Recognition of a HicB-like antitoxin by an antibody Fv

A glutamate at the end of a target helix meets an arginine, a tyrosine and an alanine from a single antibody loop, combining charge pairing, hydrogen bonding and packing in one residue. The target is a bacterial protein containing a HicB-like antitoxin domain.

Target sequence: MKYAVVIEKGKNSYGAYVPDLPGCVAVSDTAEEVQRLIREAIGLHIEGLKEEGLPVPEPVTHCEYVSPGRRTATRRARARKKALA

Starting Fv: VH: QVQLQQSGPRLVRPSQTLSLTCAISGDSDISSPSFWSWIRQSPSRGLEWLGRTFYQPRWYNDYAVSVKSRITVNPDTSRNQFTLQLNSVTPEDTALYYCARTEGKMIGLKSHNFDYWGQGTLVTVSS VL: QSALTQPASVSGSPGQSITISCTGTSSGIGTLYGINWYQQHPDKAPKVLLYEVSKRPSGVSSRFSGSKSGNTASLTISGLQAEDQADYHCSSYRAGRYTVFGGGTKLTVL

Predicted complex (target, then binder):
Amino acid sequence: MKYAVVIEKGKNSYGAYVPDLPGCVAVSDTAEEVQRLIREAIGLHIEGLKEEGLPVPEPVTHCEYVSPGRRTATRRARARKKALA
Amino acid sequence: QVQLQQSGPRLVRPSQTLSLTCAISGDSDISSPSFWSWIRQSPSRGLEWLGRTFYQPRWYNDYAVSVKSRITVNPDTSRNQFTLQLNSVTPEDTALYYCARTEGKMIGLKSHNFDYWGQGTLVTVSS
Amino acid sequence: QSALTQPASVSGSPGQSITISCTGTSSGIGTLYGINWYQQHPDKAPKVLLYEVSKRPSGVSSRFSGSKSGNTASLTISGLQAEDQADYHCSSYRAGRYTVFGGGTKLTVL
Repeated sequence: MKYAVVIEKGKNSYGAYVPDLPGCVAVSDTAEEVQRLIREAIGLHIEGLKEEGLPVPEPVTHCEYVSPGRRTATRRARARKKALA
Repeated sequence: QVQLQQSGPRLVRPSQTLSLTCAISGDSDISSPSFWSWIRQSPSRGLEWLGRTFYQPRWYNDYAVSVKSRITVNPDTSRNQFTLQLNSVTPEDTALYYCARTEGKMIGLKSHNFDYWGQGTLVTVSS
Repeated sequence: QSALTQPASVSGSPGQSITISCTGTSSGIGTLYGINWYQQHPDKAPKVLLYEVSKRPSGVSSRFSGSKSGNTASLTISGLQAEDQADYHCSSYRAGRYTVFGGGTKLTVL
């Protein structure tokens, strides 16, 4: 069972949260450490829910990286620059 | 370097709604990775956590079971504050009310302490 | 939800060590990381004294120490001083979403 994790870069730190486990968060100075901390936090969060006899939310969130499409204005600018060269 | 300043009425009649406001100033705002709670204190029950609001990256609430049917905690991002509303109060709701912050740092079950507190508001519920 | 049990009062003389207990049900203090301690002087808000069982925030004297064994967390104050006279509260963060406080302990310095 896997939960999606979102890692955000701040000014001097990294923050992580788990969309399907509200309130399950981690913060650290490095992305590597925040990844380790959020994994531990997920485990503790789930165990806390089980100890209280509460339902554990199912992991239903899927995340993808999506590239933006190339804009027509950008394509025209690149074409103009090539023609001048 | 965070300050929490409370305001609101100190006397509320039974069956009415208790409303308090907590204004946040200093190096923090309400949309930061923090948890914003209301806690009350009475001689008979001691400290009692009531509920919280937090942003990740939408607003969530968690409420104590004992008050869940009557409580609302709302953020107000434009004023950098959050509020408590407790409906249908009785004399048993008489208490010293605090707002408090938990920094999102030191997360999950490892450290979830209240590092900044408001000054407290004694609310009396009586006829 | 399970309550955390603290003694109502504890007393000691200046220079002595005293210990305040915080006991949960068998399921109540099961996590090592959820125990915090607060000190509260009269007419003031509580402030963090210890977190994660035994860690001290900056500015808290090393006279304050914490431990956990089984379902009981302990706050120990060594070298007791008059200004230590206050109320002391333990808390546990439960189910990833709510906090439970102990009933509080009044410390009297004789």

Numbering runs sequentially along each chain and follows no antibody scheme. Every structure and every effect on binding described here comes from computation, not experiment.

At the start, that glutamate, Glu52, contacts light Arg94, Ala95 and Tyr98. Further back on the helix, target Leu44 meets light Tyr33 and heavy Leu109 and Lys110. Heavy Phe35, Phe54, Gln56, Pro57 and Tyr60 cover a second patch, formed by target Tyr17, Pro22, Gly23 and Val25. Each variant is built on the template, the best design so far, and compared with it.

Heavy G104I, in CDR-H3, is predicted to have little influence on binding. The glycine only grazes target Val25 and Val27. Isoleucine rests against Val25, but heavy Leu109 loses target Leu44, so one nonpolar contact may simply offset another. The change is not kept.

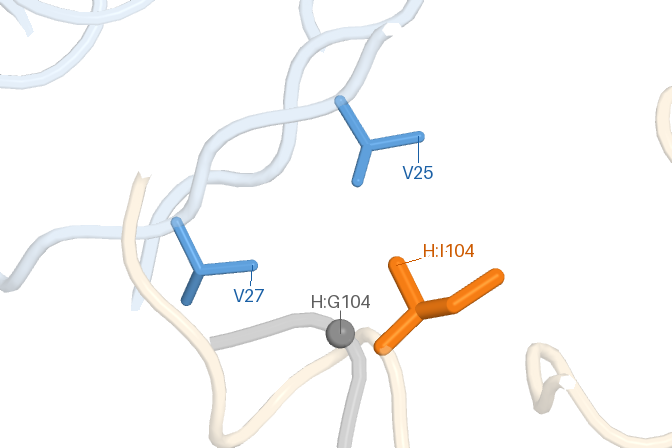
Heavy G104I beside target Val25 and Val27, with the old side chain gray, the new one orange and target residues blue. Only one of the repeated predictions is pictured each time, with dashes for its possible hydrogen bonds; the description keeps to bonds found in a majority of the models.

Heavy P33W, in CDR-H1, is a probable large improvement. Proline has no lasting contact, whereas tryptophan spreads across target Glu8, Gly15, Ala16, Tyr17, Val25 and Val27. Lacking a side chain, Gly15 plausibly leaves room on the strands for a broad, flat ring, whose burial appears to outweigh the loss of contact between heavy Leu109 and target Leu44. This variant becomes the template.

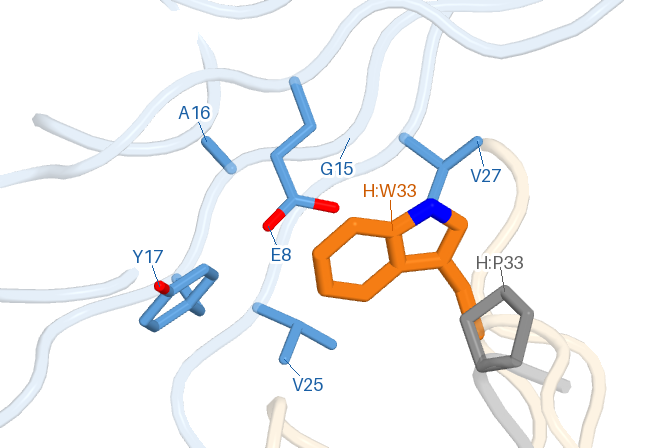
Heavy P33W with target Glu8, Gly15, Ala16, Tyr17, Val25 and Val27.

With heavy M106G, in CDR-H3, modelled binding drops sharply. Methionine brushes target Val27; glycine, in a shifted pose, brushes Gly10, and light Ala95 leaves target Glu52. So faint an original contact hardly explains the penalty, which may instead reflect a change in the loop's shape. The template stands.

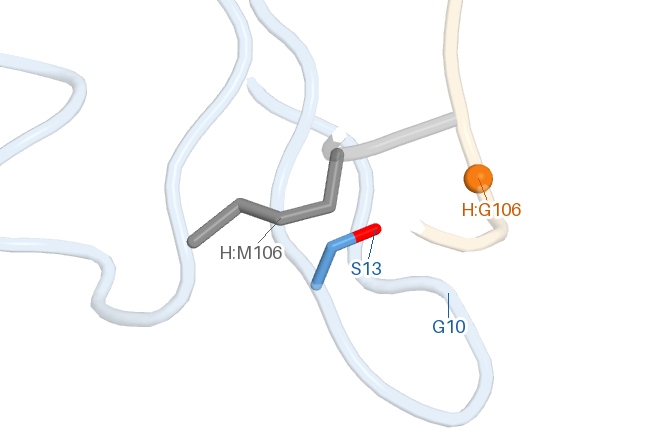
Heavy M106G near target Gly10 and Ser13, with the old binder laid onto the new pose.

Heavy L109W + light R94K, set against the template, leaves the predicted advantage with the template. In that design heavy Leu109 nestles among target Ala26, Leu37 and Ala41; tryptophan, perhaps too bulky for the spot, lies on Leu44 instead. Light Arg94 packs against target Glu52 and forms a salt bridge with it, while lysine pairs with Glu51, and light Ala95 also loses Glu52. Either change could be responsible, and neither is kept.

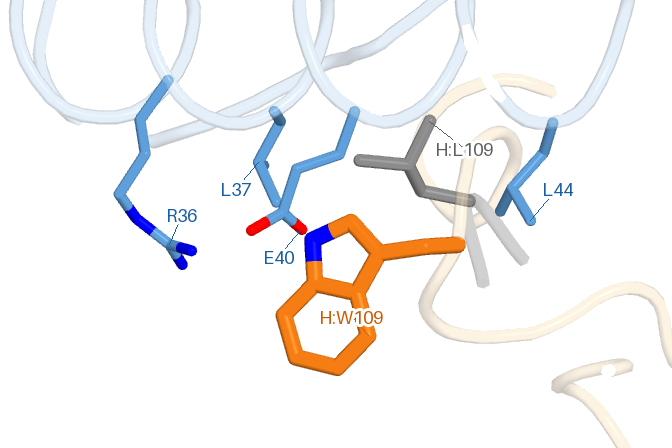
Heavy L109W with target Arg36, Leu37, Glu40 and Leu44, the old binder overlaid on the new pose.

For light R97H + Y98T, in CDR-L3, computed binding is greatly weakened. Light position 97 trades a marginal contact with target Leu54 for one with Leu49. Light Tyr98 hydrogen-bonds to target Glu52, which the shorter threonine scarcely reaches. The pose moves, parting heavy Leu109 from target Leu37 and light Ala95 from Glu52. The lost hydrogen bond is a plausible cause, though the pair does not isolate it. Both changes are dropped.

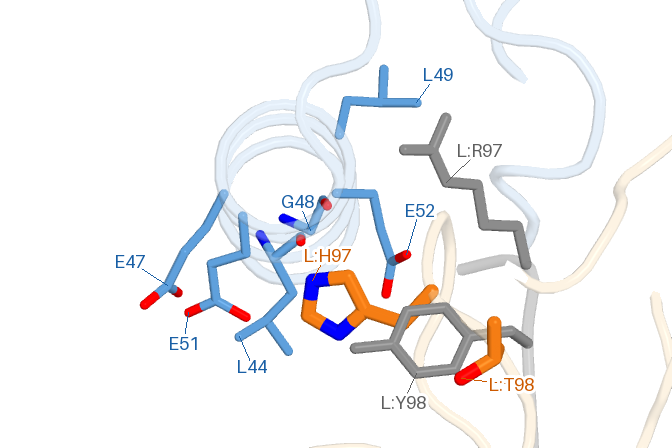
Light R97H + Y98T with target Leu44, Glu47, Gly48, Leu49, Glu51 and Glu52, the old binder overlaid on the new pose.

Heavy F54Q, in CDR-H2, is predicted to be a looser binder than the template. Phenylalanine lies against target Pro22 and Gly23, a loop whose proline ring and exposed backbone suit an aromatic face. The polar, flexible glutamine only skims Gly23 and Val25. Heavy Phe35 also loses target Gly23, and heavy Leu109 loses Leu37. Phenylalanine stays.

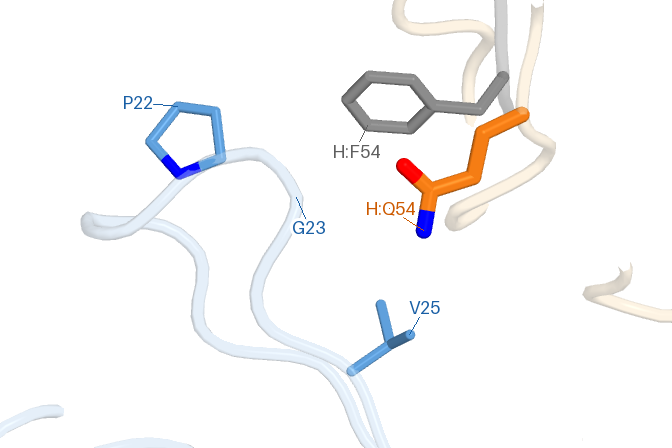
Heavy F54Q with target Pro22, Gly23 and Val25.

Light L32I, in CDR-L1, has a roughly neutral effect on predicted binding. Leucine touches target Glu47 and Glu51, while its isomer settles on Leu44, Glu47 and Gly48. Target Glu52 meanwhile loses both the packing of light Ala95 and the hydrogen bond from light Tyr98, so gains and losses along the helix may cancel. The template is unchanged.

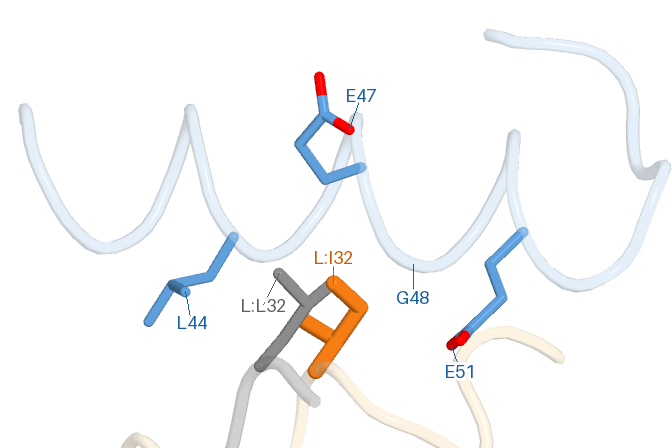
Light L32I with target Leu44, Glu47, Gly48 and Glu51.

Light A95D, in CDR-L3, is a probable severe impairment. Alanine fits against target Leu49 and Glu52. The variant cannot be placed reliably on the target, so its contacts are unknown, but a carboxylate between a leucine and a glutamate would be expected to suffer both desolvation and repulsion. Alanine is retained.

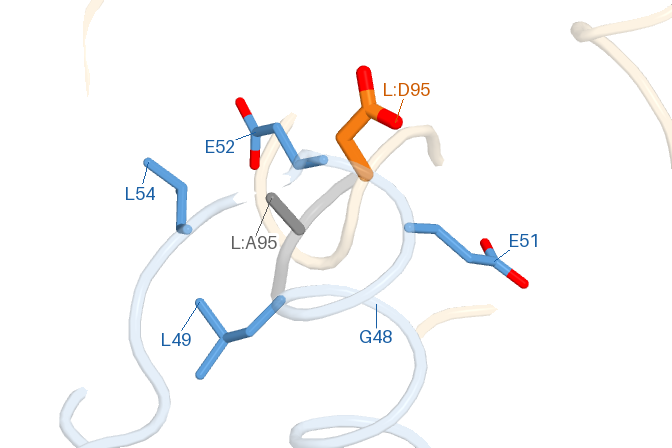
Light A95D with target Gly48, Leu49, Glu51, Glu52 and Leu54.

With light Y98W, modelled binding falls steeply. Tryptophan still lies against target Glu52 but does not reproduce the tyrosine's hydrogen bond. The binder shifts, and contact breaks between heavy Leu109 and target Leu37, light Tyr33 and target Leu44, and light Ala95 and target Glu52. Aromatic character alone seems insufficient here; the tyrosine, which is kept, probably offers a hydroxyl at a suitable reach.

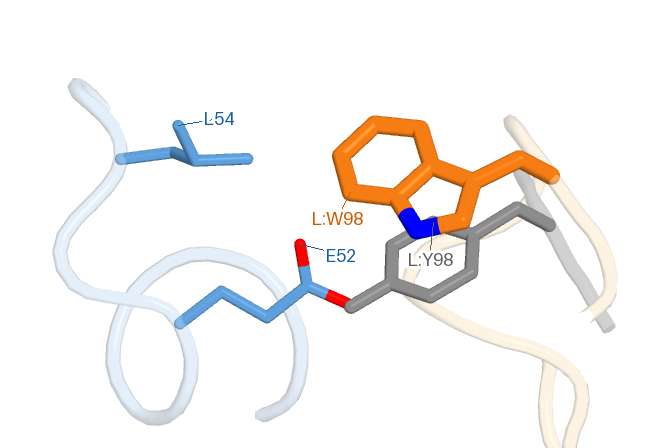
Light Y98W with target Glu52 and Leu54.

Between heavy W33D and the template, the computed advantage goes to the template by a wide margin. Aspartate keeps none of the tryptophan's contacts with the target strands. In the altered pose, heavy Lys105 forms a salt bridge with target Glu8 and touches Tyr17, and light Ala95 moves from target Glu52 to Gly48. However, heavy Pro57 loses Tyr17 and light Arg94 loses its bridge to Glu52. The new contacts apparently cannot replace a buried ring, and tryptophan stays.

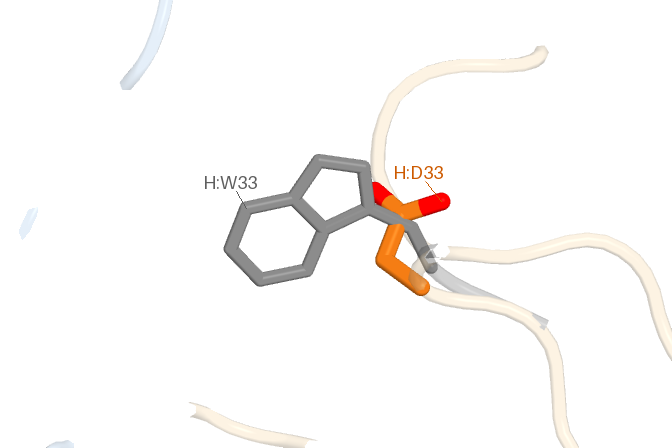
Heavy W33D, the old binder overlaid on the new pose, with no target residue near enough to draw.

For heavy D29I, in CDR-H1, predicted binding is improved. Neither residue holds a contact with the target, so the effect is presumably indirect. Heavy Ser32 now hydrogen-bonds to target Glu8 and meets Tyr17, and heavy Leu109 regains Leu44. In exchange, heavy Trp33 gives up target Ala16 and Tyr17, and light Tyr33 gives up Leu44. The loop may settle differently, or shedding a negative charge may suit this acidic site. The variant becomes the template.

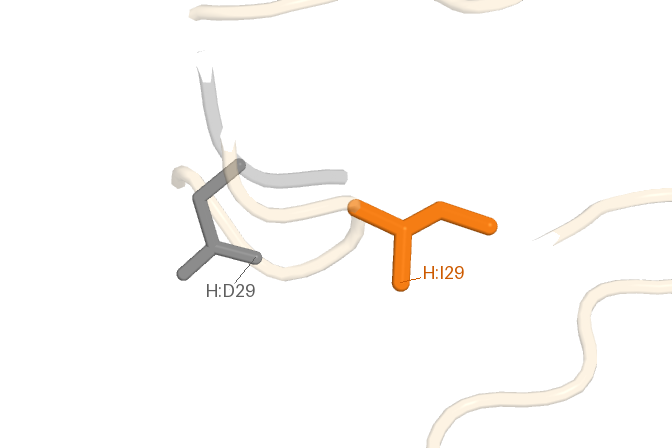
Heavy D29I, the old binder overlaid on the new pose, with no target residue in drawing range.

Light Y33H + R94K is expected to hold the target less tightly than the template does. The tyrosine lightly touches target Leu44 and His45, and histidine makes no consistent contact. The arginine's salt bridge to target Glu52 dwindles to a glancing contact with lysine, although light Tyr98 gains packing there. Both variants containing R94K lose this bridge and fare worse, which suggests a preference for arginine, but neither tests it alone. The pair is set aside.

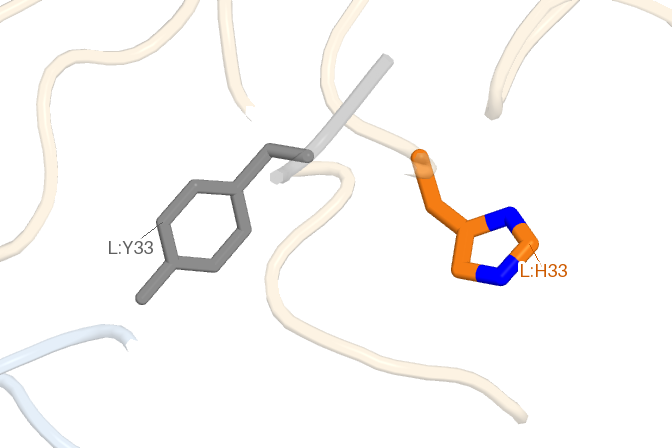
Light Y33H, the old binder overlaid on the new pose, with no target residue close enough to show.

Heavy F35S + light R97Y is predicted to disfavor binding strongly. In the template, heavy Phe35 covers target Gly23 and Val25, and light Arg97 leans on target Leu54. No dependable pose emerges for the variant. Serine may leave a nonpolar patch bare, or the rigid tyrosine may fit poorly, but the effects cannot be separated. Neither change is carried forward.

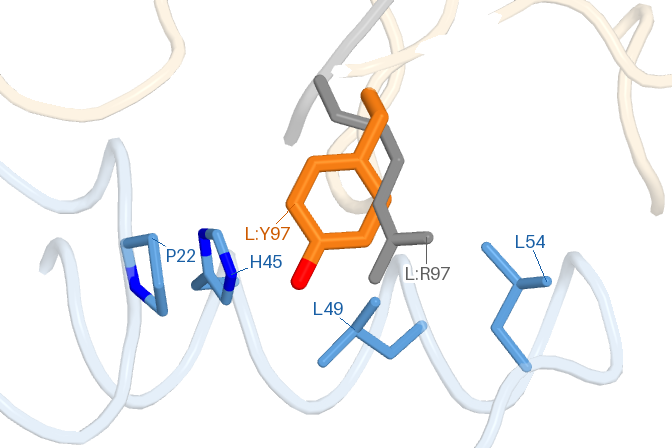
Light R97Y with target Pro22, His45, Leu49 and Leu54.

Heavy R52H + M106G is a probable large improvement. Heavy Arg52, in CDR-H2, only grazes target Gly23, and histidine has no stable contact. Heavy Met106 has none in this template either, but glycine forms a main-chain hydrogen bond with the backbone of target Val27. Heavy Ile107 now packs against target Leu37, Glu40 and Ala41, taking over the latter two from heavy Leu109. Glycine may let CDR-H3 lie along the target strand. Yet M106G alone fares far worse on the earlier template, so any benefit seems to depend on heavy His52, Ile29 or both. The two changes are kept together.

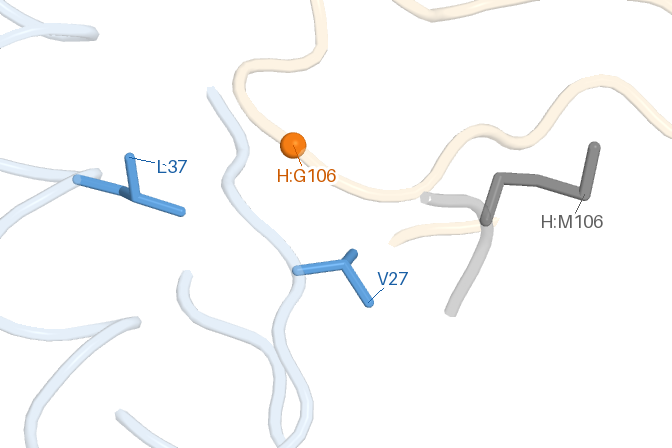
Heavy M106G with target Val27 and Leu37, the old binder overlaid on the new pose.

With heavy Y60P, in CDR-H2, modelled binding drops a long way. Tyrosine rests on target Pro22, a contact that proline does not maintain. Although heavy Trp33 gains target Tyr14, it loses Val25; heavy Ser32 leaves target Tyr17, and heavy Gln56 loses its hydrogen bond to the Gly23 backbone. Losses this widespread suggest that proline distorts the local backbone as well as removing an aromatic ring. The change is rejected.

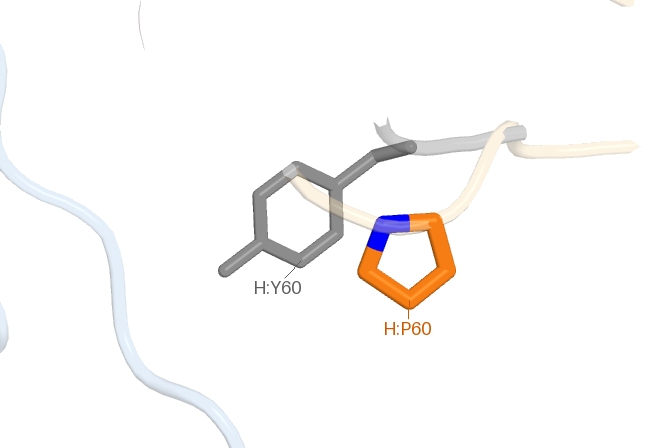
Heavy Y60P, the old binder overlaid on the new pose, with no target residue near enough to appear.

The best design overall carries heavy D29I + P33W + R52H + M106G with the starting light chain, and is predicted to bind far better than the starting Fv.

Final Fv: VH: QVQLQQSGPRLVRPSQTLSLTCAISGDSIISSWSFWSWIRQSPSRGLEWLGHTFYQPRWYNDYAVSVKSRITVNPDTSRNQFTLQLNSVTPEDTALYYCARTEGKGIGLKSHNFDYWGQGTLVTVSS VL: QSALTQPASVSGSPGQSITISCTGTSSGIGTLYGINWYQQHPDKAPKVLLYEVSKRPSGVSSRFSGSKSGNTASLTISGLQAEDQADYHCSSYRAGRYTVFGGGTKLTVL

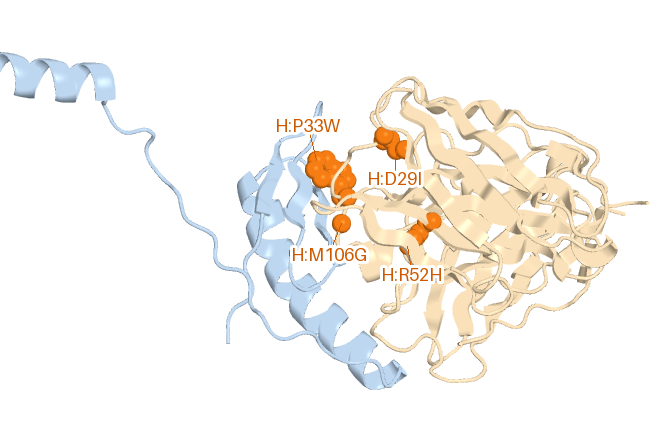
The final complex, with the target pale blue, the binder pale orange and the side chains that differ from the start as orange spheres.

On the target's strands and adjoining loop, the predictions favor aromatic side chains: tryptophan at heavy 33 over target Gly15, Val25 and Val27, and heavy Phe54 and Tyr60, probably with Phe35, around target Pro22 and Gly23. They favor a CDR-H3 that pairs backbone to backbone, heavy Gly106 with target Val27 and heavy Gly108 with target Val25, while heavy Ile107 and Leu109 present aliphatic surface to the helix. That arrangement appears with heavy Ile29 and His52 in support, although neither holds the target directly.

At target Glu52, the predictions favor a tyrosine hydroxyl at light 98 and, less certainly, an arginine at light 94, with a small uncharged residue at light 95. They argue against aspartate at heavy 33 or light 95, glutamine at heavy 54, proline at heavy 60, a larger ring at light 98, and glycine at heavy 106 without its accompanying changes.